# Mutating a nanobody against the repressor HexR

The target is the phosphogluconate repressor HexR, an RpiR-family protein from Gammaproteobacteria.

Target sequence, possibly a single domain: MNMLEKIQSRLEHLSKSERKVAEVILATPAQAIHSSIAALALEAGVSEPTVNRFCRSLETRGFPDFKLHLAQSLAHGTLYVNRQRR

Starting nanobody, numbered sequentially rather than by an antibody scheme: QVQLVESGGGLVQAGGSLRLSCAASGSDGPILTWGWYRQAPGKQRELVAAITLSGKTYYADSVKGRFTLSRDNAKNTVYLQMNSLKPEDTAVYYCNVFSGGYYWGQGTQVTVSS

The two are predicted to dock like this:
């Protein structure tokens, strides 16, 4: 399960503040992989401890580890036009 | 299985305005984010604007103050109001959503003549 799928599957278990982090990451994923924890927290309107709790909720060891997994998922993700679903 | 239909592109003179629409259908779950990307010939696709389920917005620096993204949840549609258009805004504009994965529309051409 890649990081994007994991975020989706864990959404209902995240706190309201942790969902704000998830939503910002999913809306601006390229920016997120280059952000400091402080910048992401500010963008999401949450505290840095909230970002760390989000990362741990996704079974990562913290924000640097989360960013590595996210970057790997984005490198294997598709950014071209999707005309059809199976 | 999300299908996205963009509309509203076209040819406009510099300084003019256009409004793009993107309607989503076929979603089995919530749409968590909506975005507009653009790609000019020979360039990489870039994020122009995005809005989250909670209403947080993002705009690329090159469009801040000129473009406004809005969402109509009842119609499952987002709009990109593009004002003060410049020739460098010429591109194919793609709607994008995240709902269990990223889904893309087919794109709509925007051409801004000088």
């Amino acid at each position: 399960m890649n990081m994007l799928e994991k975020i989706q599957s864990r959404l209902e278990h995240l706190s309201k503040s942790e969902r704000k982090v998830a939503e910002v990451i999913l809306a601006t994923p390229a920016q997120a992989i280059h952000s400091s924890i402080a910048a992401l927290a500010l963008e999401a309107g949450v505290s840095e401890p909230t970002v760390n709790r989000f990362c741990r909720s996704l079974e990562t060891r913290g924000f640097p580890d989360f960013k590595l997994h996210l970057a790997q998922s984005l490198a294997h993700g598709t950014l071209y036009v999707n005309r059809q679903r199976r | 299985q999300v299908q996205l239909v963009e509309s509203g592109g076209g040819l406009v003179q510099a300084g003019g305005s256009l409004r793009l629409s993107c309607a989503a259908s076929g979603s089995d779950g919530p749409i968590l984010t909506w975005g507009w990307y653009r790609q000019a010939p020979g360039k990489q696709r870039e994020l122009v604007a995005a809005i989250t389920l909670s209403g947080k917005t993002y705009y690329a620096d090159s469009v801040k103050g000129r473009f406004t993204l809005s969402r109509d949840n009842a119609k499952n549609t987002v709009y990109l109001q593009m004002n003060s258009l410049k020739p460098e805004d010429t591109a194919v504009y793609y709607c994008n959503v995240f709902s269990g994965g990223y889904y893309w529309g087919q794109g709509t051409q925007v051409t801004v003549s000088s």

All structures and mutation effects described here are computed, not measured.

## Variant 1

The nanobody receives Ser54 to Gln and Tyr58 to Phe in CDR2, and Gly100 to Ser in CDR3. In the starting design, Ser54 hydrogen-bonds to the target's Glu23 through both side chain and backbone, Tyr58 rests on target Thr28, and the Gly100 backbone bonds to target Gln8.

Predicted binding is greatly reduced, and the starting design remains the current lead. No reliable complex emerges, so the loss cannot be traced to any one mutation.

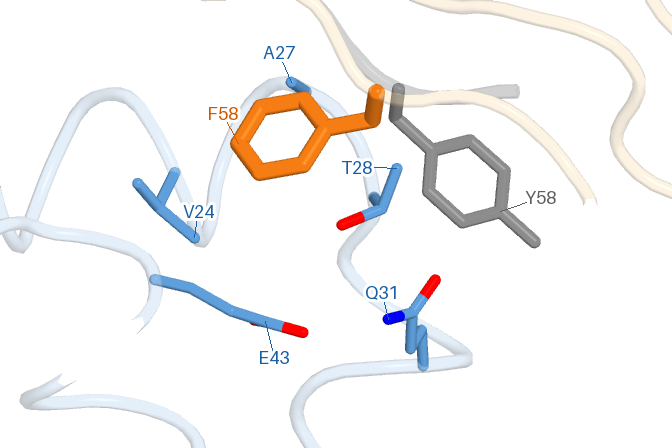
Tyr58 to Phe near target Val24, Ala27 and Thr28, with the old side chain gray, the new one orange and target residues blue. Each close-up shows one of several predicted models, with close polar atoms joined by dashes; the text follows the consensus of the predictions, so the two can differ.

## Variant 2

CDR3 takes Phe98 to Leu, Gly100 to Leu and Tyr102 to Phe. Phe98 lies against the target's Leu4, Gln8 and Leu26, and Gly100 bonds to Gln8. Tyr102 touches target Leu4 and hydrogen-bonds to the Leu26 backbone.

The combination is predicted to be harmful and is dropped. The nanobody shifts: Leu98 loses target Gln8, Leu100 moves to target Asn2 and Glu5, and Phe102 meets target Pro29, Leu74 and His76. Lacking a hydroxyl, Phe102 cannot keep the bond to Leu26, which may help explain the slippage.

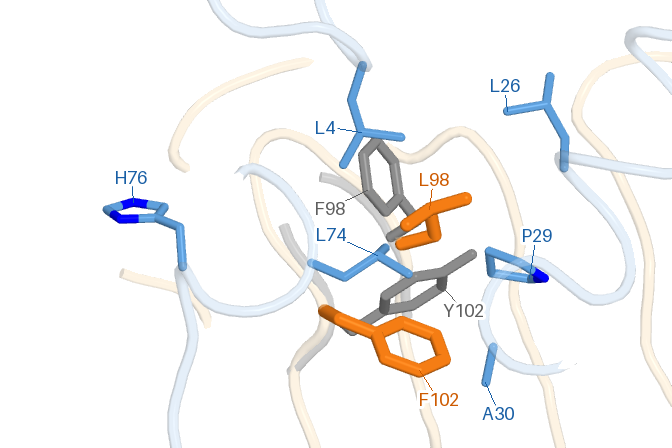
Tyr102 to Phe and Phe98 to Leu near target Leu4, Leu26 and Pro29, with the old binder overlaid on the new pose.

## Variant 3

Leu32 to Lys and Thr33 to Gln in CDR1 accompany Ser54 to Thr. Leu32 contacts the target's Leu11, Thr33 sits on target Leu26 and Ala27, and Ser54 holds target Glu23.

These mutations are expected to reduce affinity sharply, and the lead stands. With no dependable pose to inspect, one can only suspect that long, polar side chains suit this nonpolar patch poorly.

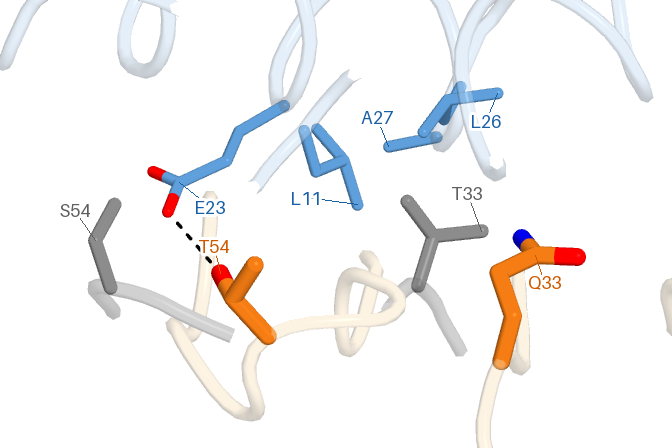
Thr33 to Gln and Ser54 to Thr beside target Glu23, Leu26 and Ala27.

## Variant 4

This variant combines Leu32 to Pro, Leu53 to Ile and Ser99 to Asp. Leu32 packs against target Leu11, whereas Leu53 and Ser99 only graze target Glu23 and Gln8, respectively.

Predicted binding falls steeply, so none is kept. The binding mode becomes uncertain. Proline restricts the backbone and might distort CDR1, though the other mutations could also contribute.

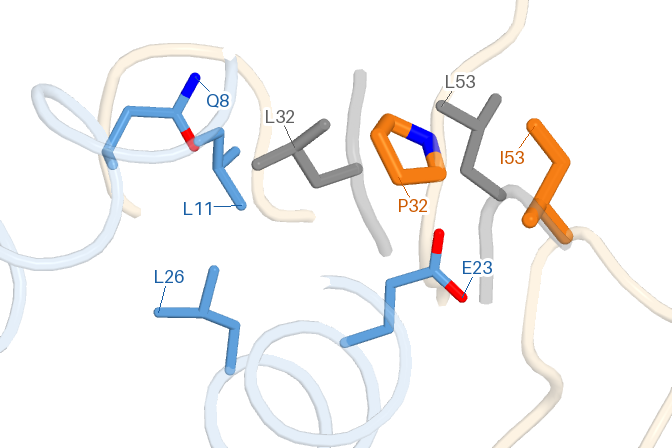
Leu32 to Pro and Leu53 to Ile near target Leu11, Glu23 and Leu26.

## Variant 5

The mutations are Thr33 to Leu, Ser54 to Lys, Lys56 to His and Tyr103 to Thr. Thr33 covers target Leu26 and Ala27, Ser54 bonds to target Glu23, and Lys56 bonds to the backbone of target Glu43. Tyr103 brushes target Asn82.

The set is predicted to be very harmful and is discarded. No convincing pose is found, but disturbing both of CDR2's polar anchors at once is a plausible cause.

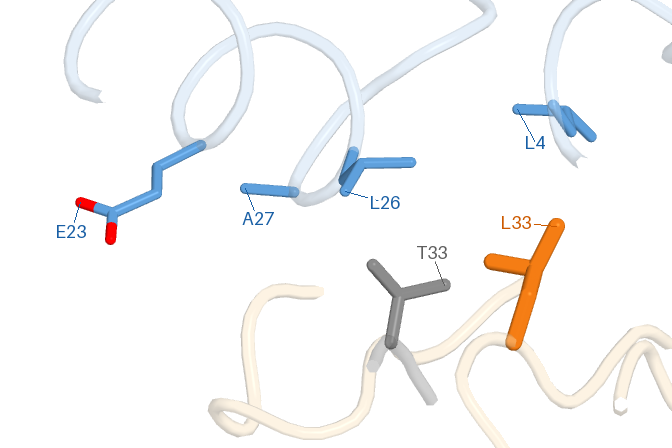
Thr33 to Leu with target Leu4, Glu23, Leu26 and Ala27.

## Variant 6

Thr33 to Ser is paired with Tyr58 to Phe. The threonine leans on the target's Leu26 and Ala27, and the tyrosine on its Thr28.

Predicted binding is improved, making this the current lead. Ser33 keeps target Ala27 and hydrogen-bonds to the Leu26 backbone, while the nanobody's Leu32 also reaches Leu26. Phe58 spreads across target Val24, Ala27, Thr28 and Glu43. A ring without a hydroxyl may settle more easily on this largely nonpolar surface, although either mutation could supply the gain.

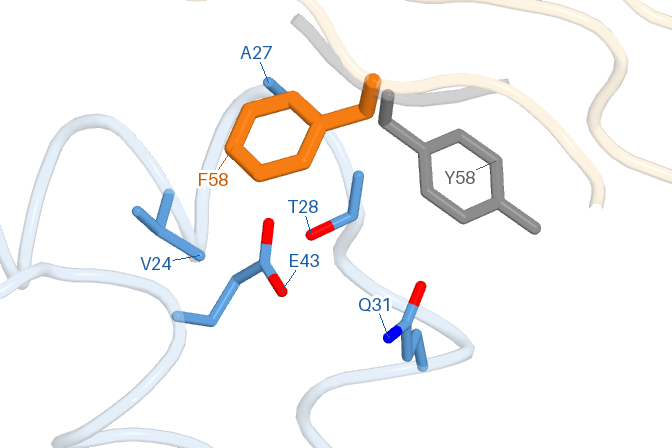
Tyr58 to Phe among target Val24, Ala27, Thr28 and Glu43.

## Variant 7

Next come Ser33 to Val, Thr52 to Val and Lys56 to Arg. In the lead, Ser33 bonds to the target's Leu26 backbone and touches its Ala27. Thr52 packs against and bonds to target Glu23, and Lys56 bonds to the target's Glu43 backbone.

Together they are expected to enhance affinity, and all are carried forward. Val33 lies on target Leu26 and Ala27, and Val52 on target Glu23. Arg56 retains the backbone bond and adds a salt bridge to Glu43. That charge pair and the nonpolar packing may outweigh the lost hydroxyl bonds, as well as the contacts Leu32 and Phe58 give up with target Leu26 and Glu43.

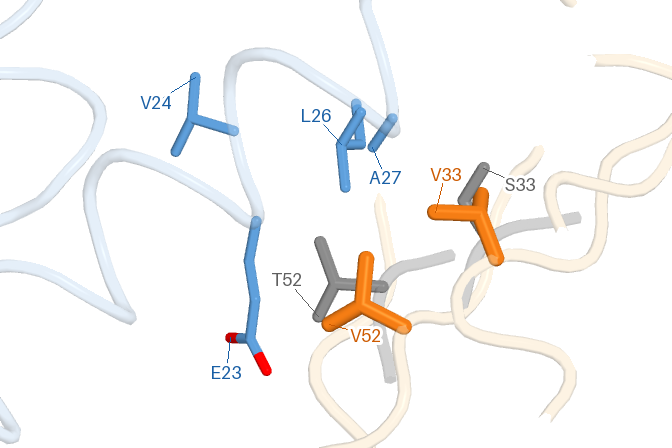
Ser33 to Val and Thr52 to Val against target Glu23, Leu26 and Ala27.

## Variant 8

Ser54 to Asn comes with Phe58 to Tyr. Ser54 grips target Glu23 with side chain and backbone, and Phe58 covers target Val24, Ala27 and Thr28.

Predicted binding is reduced, leaving variant 7 as the lead. Asn54 still bonds to Glu23 through its side chain, but its backbone bond disappears. Tyr58 keeps the same partners as phenylalanine. The weakened hold on Glu23 is the visible cost, though the added hydroxyl may matter too.

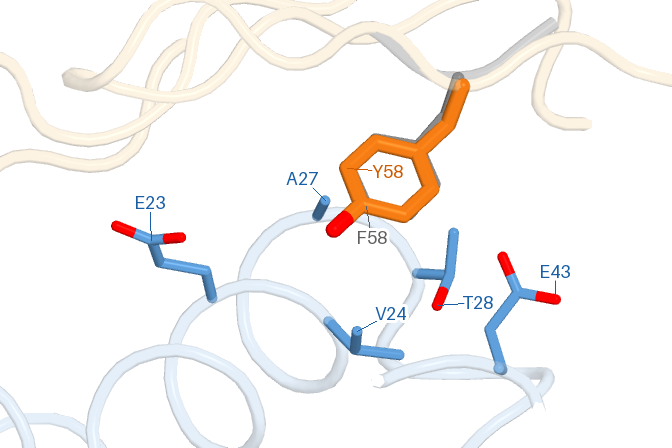
Phe58 to Tyr beside target Val24, Ala27 and Thr28.

## Variant 9

Here the mutations are Pro30 to Tyr, Phe98 to Gln and Tyr102 to Trp. Pro30 has no lasting target contact. Phe98 packs against target Leu4, Gln8 and Leu26, while Tyr102 touches target Leu4 and Pro29 and bonds to the Leu26 backbone.

A large drop in affinity is expected, and the lead is retained. Tyr30 finds no steady partner. Gln98 hydrogen-bonds to target Gln8 and the Leu26 backbone, and Trp102 trades target Leu26 and Pro29 for Thr78 and Leu79. The new polar bonds apparently cannot replace the original aromatic packing.

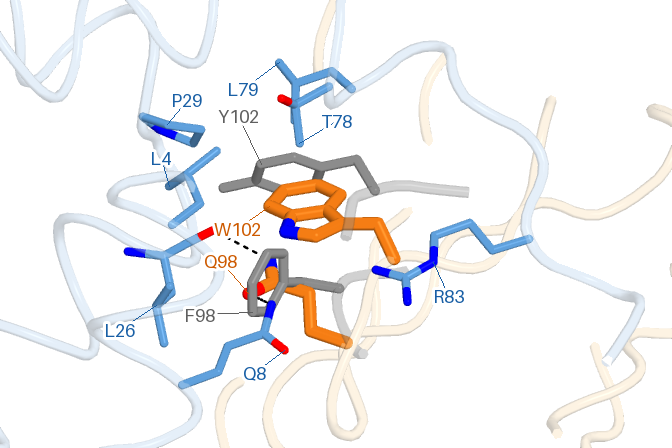
Tyr102 to Trp and Phe98 to Gln near target Leu4, Gln8, Leu26 and Leu79.

## Variant 10

This variant carries Gly29 to Leu, Trp34 to Arg, Leu53 to Arg and Gly101 to Arg. Leu53 skims target Glu23, and the others make no persistent target contact.

The set is predicted to be helpful and becomes the current lead. Leu29 packs against target Gln8, the nanobody's Pro30 backbone bonds to that same glutamine, and Leu32 regains target Leu26. Arg53 forms a salt bridge with target Glu12, while Arg34 and Arg101 have no steady partners. A better-seated CDR1 may explain the gain, but no mutation is isolated.

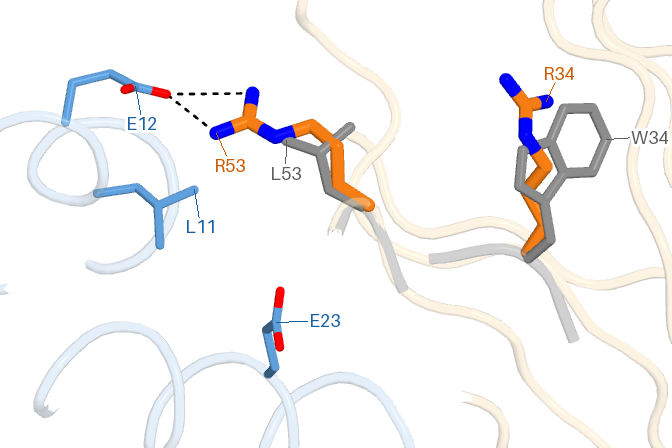
Leu53 to Arg and Trp34 to Arg with target Leu11, Glu12 and Glu23.

## Variant 11

CDR2 receives Val52 to Tyr and Phe58 to Lys. Val52 rests on target Glu23, and Phe58 on target Val24, Ala27 and Thr28.

Predicted binding is much reduced, and neither is adopted. Tyr52 extends to target Ala27. Lys58 bonds to target Thr28 and forms a salt bridge with Glu43, while the nanobody's Arg56 switches its bridge from Glu43 to target Glu23. This rearrangement probably cannot make up for removing the ring from Val24 and Ala27.

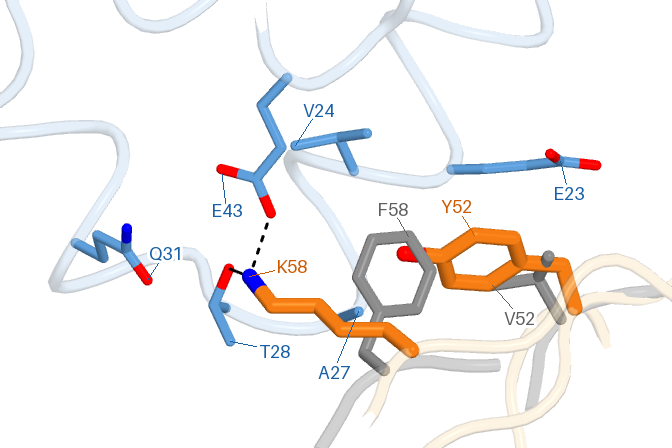
Phe58 to Lys and Val52 to Tyr near target Glu23, Ala27, Thr28 and Glu43.

## Variant 12

Leu32 to Ile, Ser54 to Thr, Phe98 to Leu and Tyr102 to Lys span all three loops. On the target, Leu32 touches Gln8, Leu11 and Leu26; Ser54 holds Glu23; and Phe98 touches Leu4, Gln8 and Leu26. Tyr102 contacts target Leu4, Pro29 and Leu74 and bonds to the Leu26 backbone.

The combination is predicted to be strongly harmful, so the lead stays. The pose moves, with Ile32 losing target Leu26, Thr54 its backbone bond, and Leu98 target Leu4. Lys102 touches only target Thr78, and the nanobody's Leu29 and Pro30 release Gln8. Several anchors seem to loosen together.

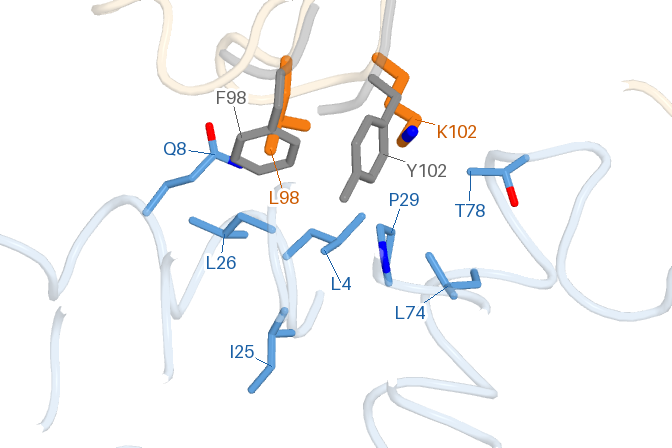
Tyr102 to Lys and Phe98 to Leu near target Leu4, Leu26, Pro29 and Thr78.

## Variant 13

Leu32 to Asp joins Ser54 to Thr and Tyr102 to Val. Leu32 and Tyr102 both engage target Leu26, with Leu11 and Leu4 among their respective other partners, and Ser54 bonds to target Glu23.

Affinity is expected to fall greatly, and the variant is set aside. No trustworthy pose remains. A carboxylate among the target's leucines is likely costly, and valine has neither tyrosine's reach nor its hydroxyl.

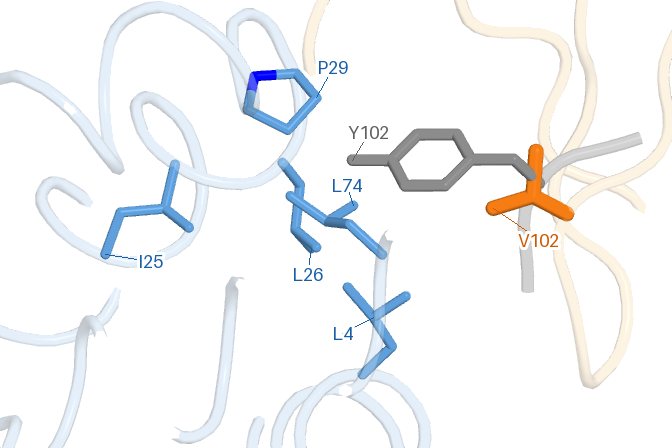
Tyr102 to Val near target Leu4, Leu26 and Pro29, overlaid on the earlier design's pose.

## Variant 14

Leu32 to Tyr is combined with Ala50 to Val. Leu32 nestles among target Gln8, Leu11 and Leu26, and Ala50 lightly touches target Ala27.

This pair is predicted to be very harmful and is not kept. The complex cannot be placed with confidence. Both side chains grow, so crowding at either site is possible.

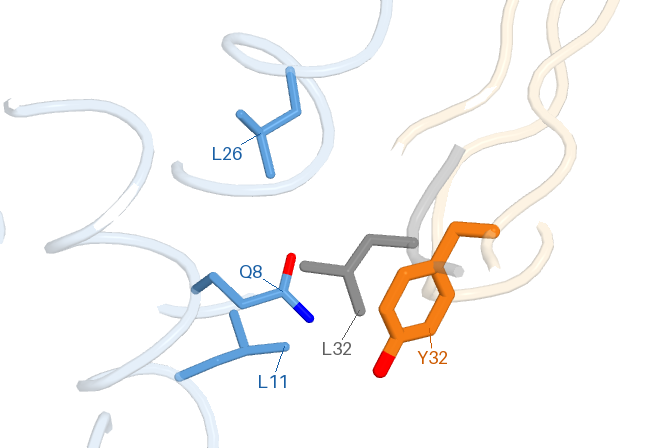
Leu32 to Tyr by target Gln8, Leu11 and Leu26, overlaid on the earlier design's pose.

## Variant 15

The mutations are Leu32 to Met, Arg53 to Lys, Arg56 to Thr and Phe58 to Leu. Leu32 contacts target Gln8, Leu11 and Leu26, the arginines pair with target Glu12 and Glu43, respectively, and Phe58 covers target Val24, Ala27 and Thr28.

Predicted binding drops markedly, and variant 10 remains the lead. Met32 loses Leu26, both salt bridges vanish, and Leu58 only grazes the target. The shorter residues at 56 and 58 probably leave much of CDR2 unsupported.

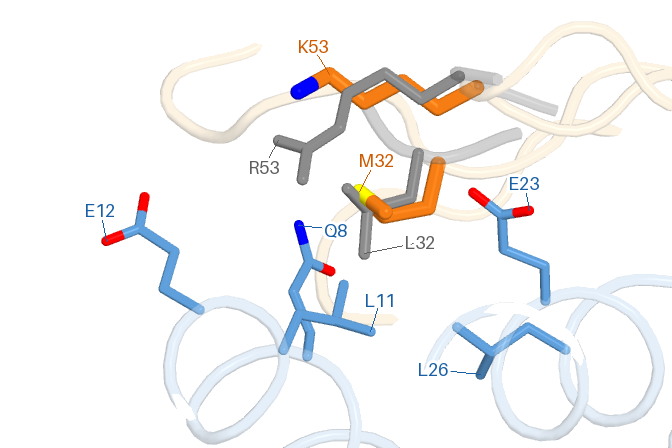
Leu32 to Met and Arg53 to Lys near target Leu11, Glu12 and Leu26.

## Variant 16

Two phenylalanines change: Phe58 to Tyr and Phe98 to Leu. The first lies on target Val24, Ala27 and Thr28, the second on target Leu4, Gln8 and Leu26.

These mutations are expected to reduce affinity, so both phenylalanines stay. Tyr58 keeps its partners, but Leu98 retains only Leu26, suggesting that leucine is too small to fill this site. The nanobody's Ser54 also loses its backbone bond to target Glu23.

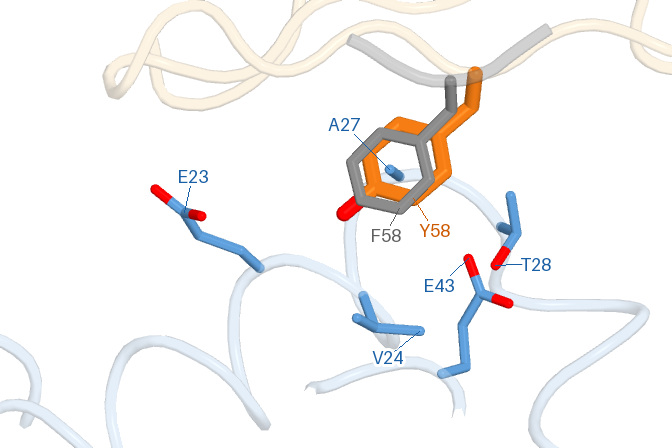
Phe58 to Tyr with target Glu23, Val24, Ala27 and Thr28.

## Variant 17

Arg53 to Ser is paired with Thr57 to Ile. Arg53 forms a salt bridge with target Glu12, and Thr57 has no stable target contact.

Predicted binding is essentially unchanged, and the lead is not replaced. Ser53 merely brushes target Glu23, and Ile57 finds no partner. The Glu12 bridge therefore appears dispensable, perhaps because exposed charges are well satisfied by water.

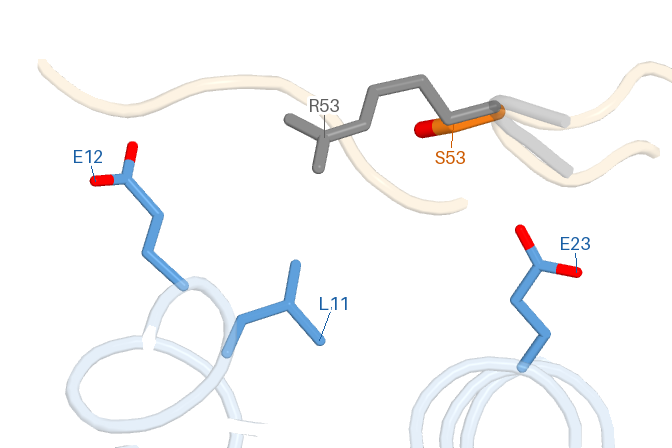
Arg53 to Ser near target Leu11, Glu12 and Glu23.

## Variant 18

This variant introduces Leu29 to Phe, Phe58 to Arg and Ser99 to Thr. Leu29 packs against target Gln8, which Ser99 just touches, and Phe58 covers target Val24, Ala27 and Thr28.

Predicted binding is greatly reduced, and the mutations are dropped. Arg58 bonds to target Thr28 and Gln31 and pairs with Glu43, but leaves Val24 and Ala27. Phe29 disengages, Thr99 changes little, and the nanobody's Pro30, Leu32 and Ser54 each lose a contact. As with lysine at 58, new polar bonds seem a poor exchange for nonpolar packing.

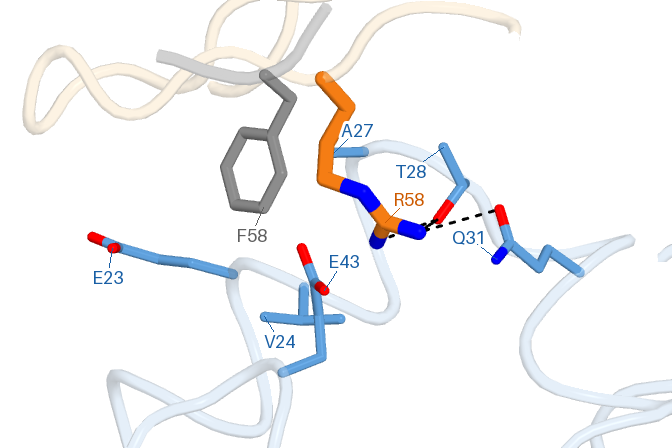
Phe58 to Arg among target Val24, Ala27, Thr28, Gln31 and Glu43.

## What this target wants from a binder

The best design is variant 10, which accumulates the mutations of variants 6, 7 and 10. Its modelled interface is confident, and its predicted binding is far better than the starting design's.

Final sequence: QVQLVESGGGLVQAGGSLRLSCAASGSDLPILVRGWYRQAPGKQRELVAAIVRSGRTFYADSVKGRFTLSRDNAKNTVYLQMNSLKPEDTAVYYCNVFSGRYYWGQGTQVTVSS

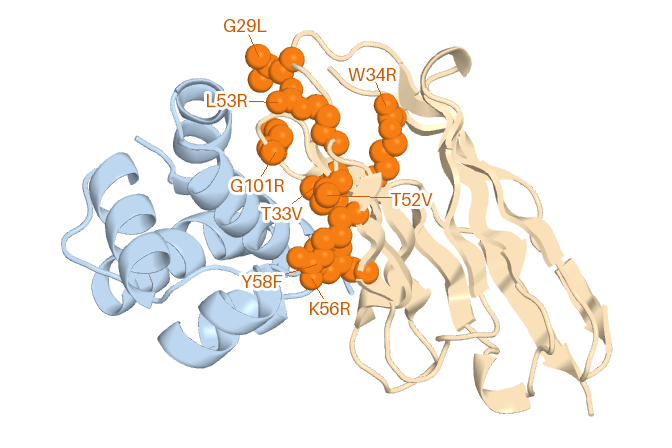
The final complex, with the target pale blue, the nanobody pale orange and side chains that differ from the start as orange spheres.

The predictions favor nonpolar coverage of the target's helical surface around Leu26 and Ala27. On the nanobody, this means Leu32 against target Leu11 and Leu26, a small residue such as Val33, and aromatic rings at 58, 98 and 102. Phe58 covers target Val24, Ala27 and Thr28, Phe98 spans target Leu4 to Leu26, and Tyr102 adds a hydrogen bond to the Leu26 backbone.

The favored polar anchors are Ser54 on target Glu23, with compact Val52 alongside, and Arg56 on target Glu43. Target Gln8 is held by the Pro30 and Gly100 backbones, with Leu29 packed against it. Position 53 appears more tolerant.

The predictions argue against replacing Leu32 or Ser54, putting a charge at 58, or giving up the rings at 98 and 102, even for new hydrogen bonds or salt bridges. Because every variant changes several residues, these preferences are inferred from recurring patterns.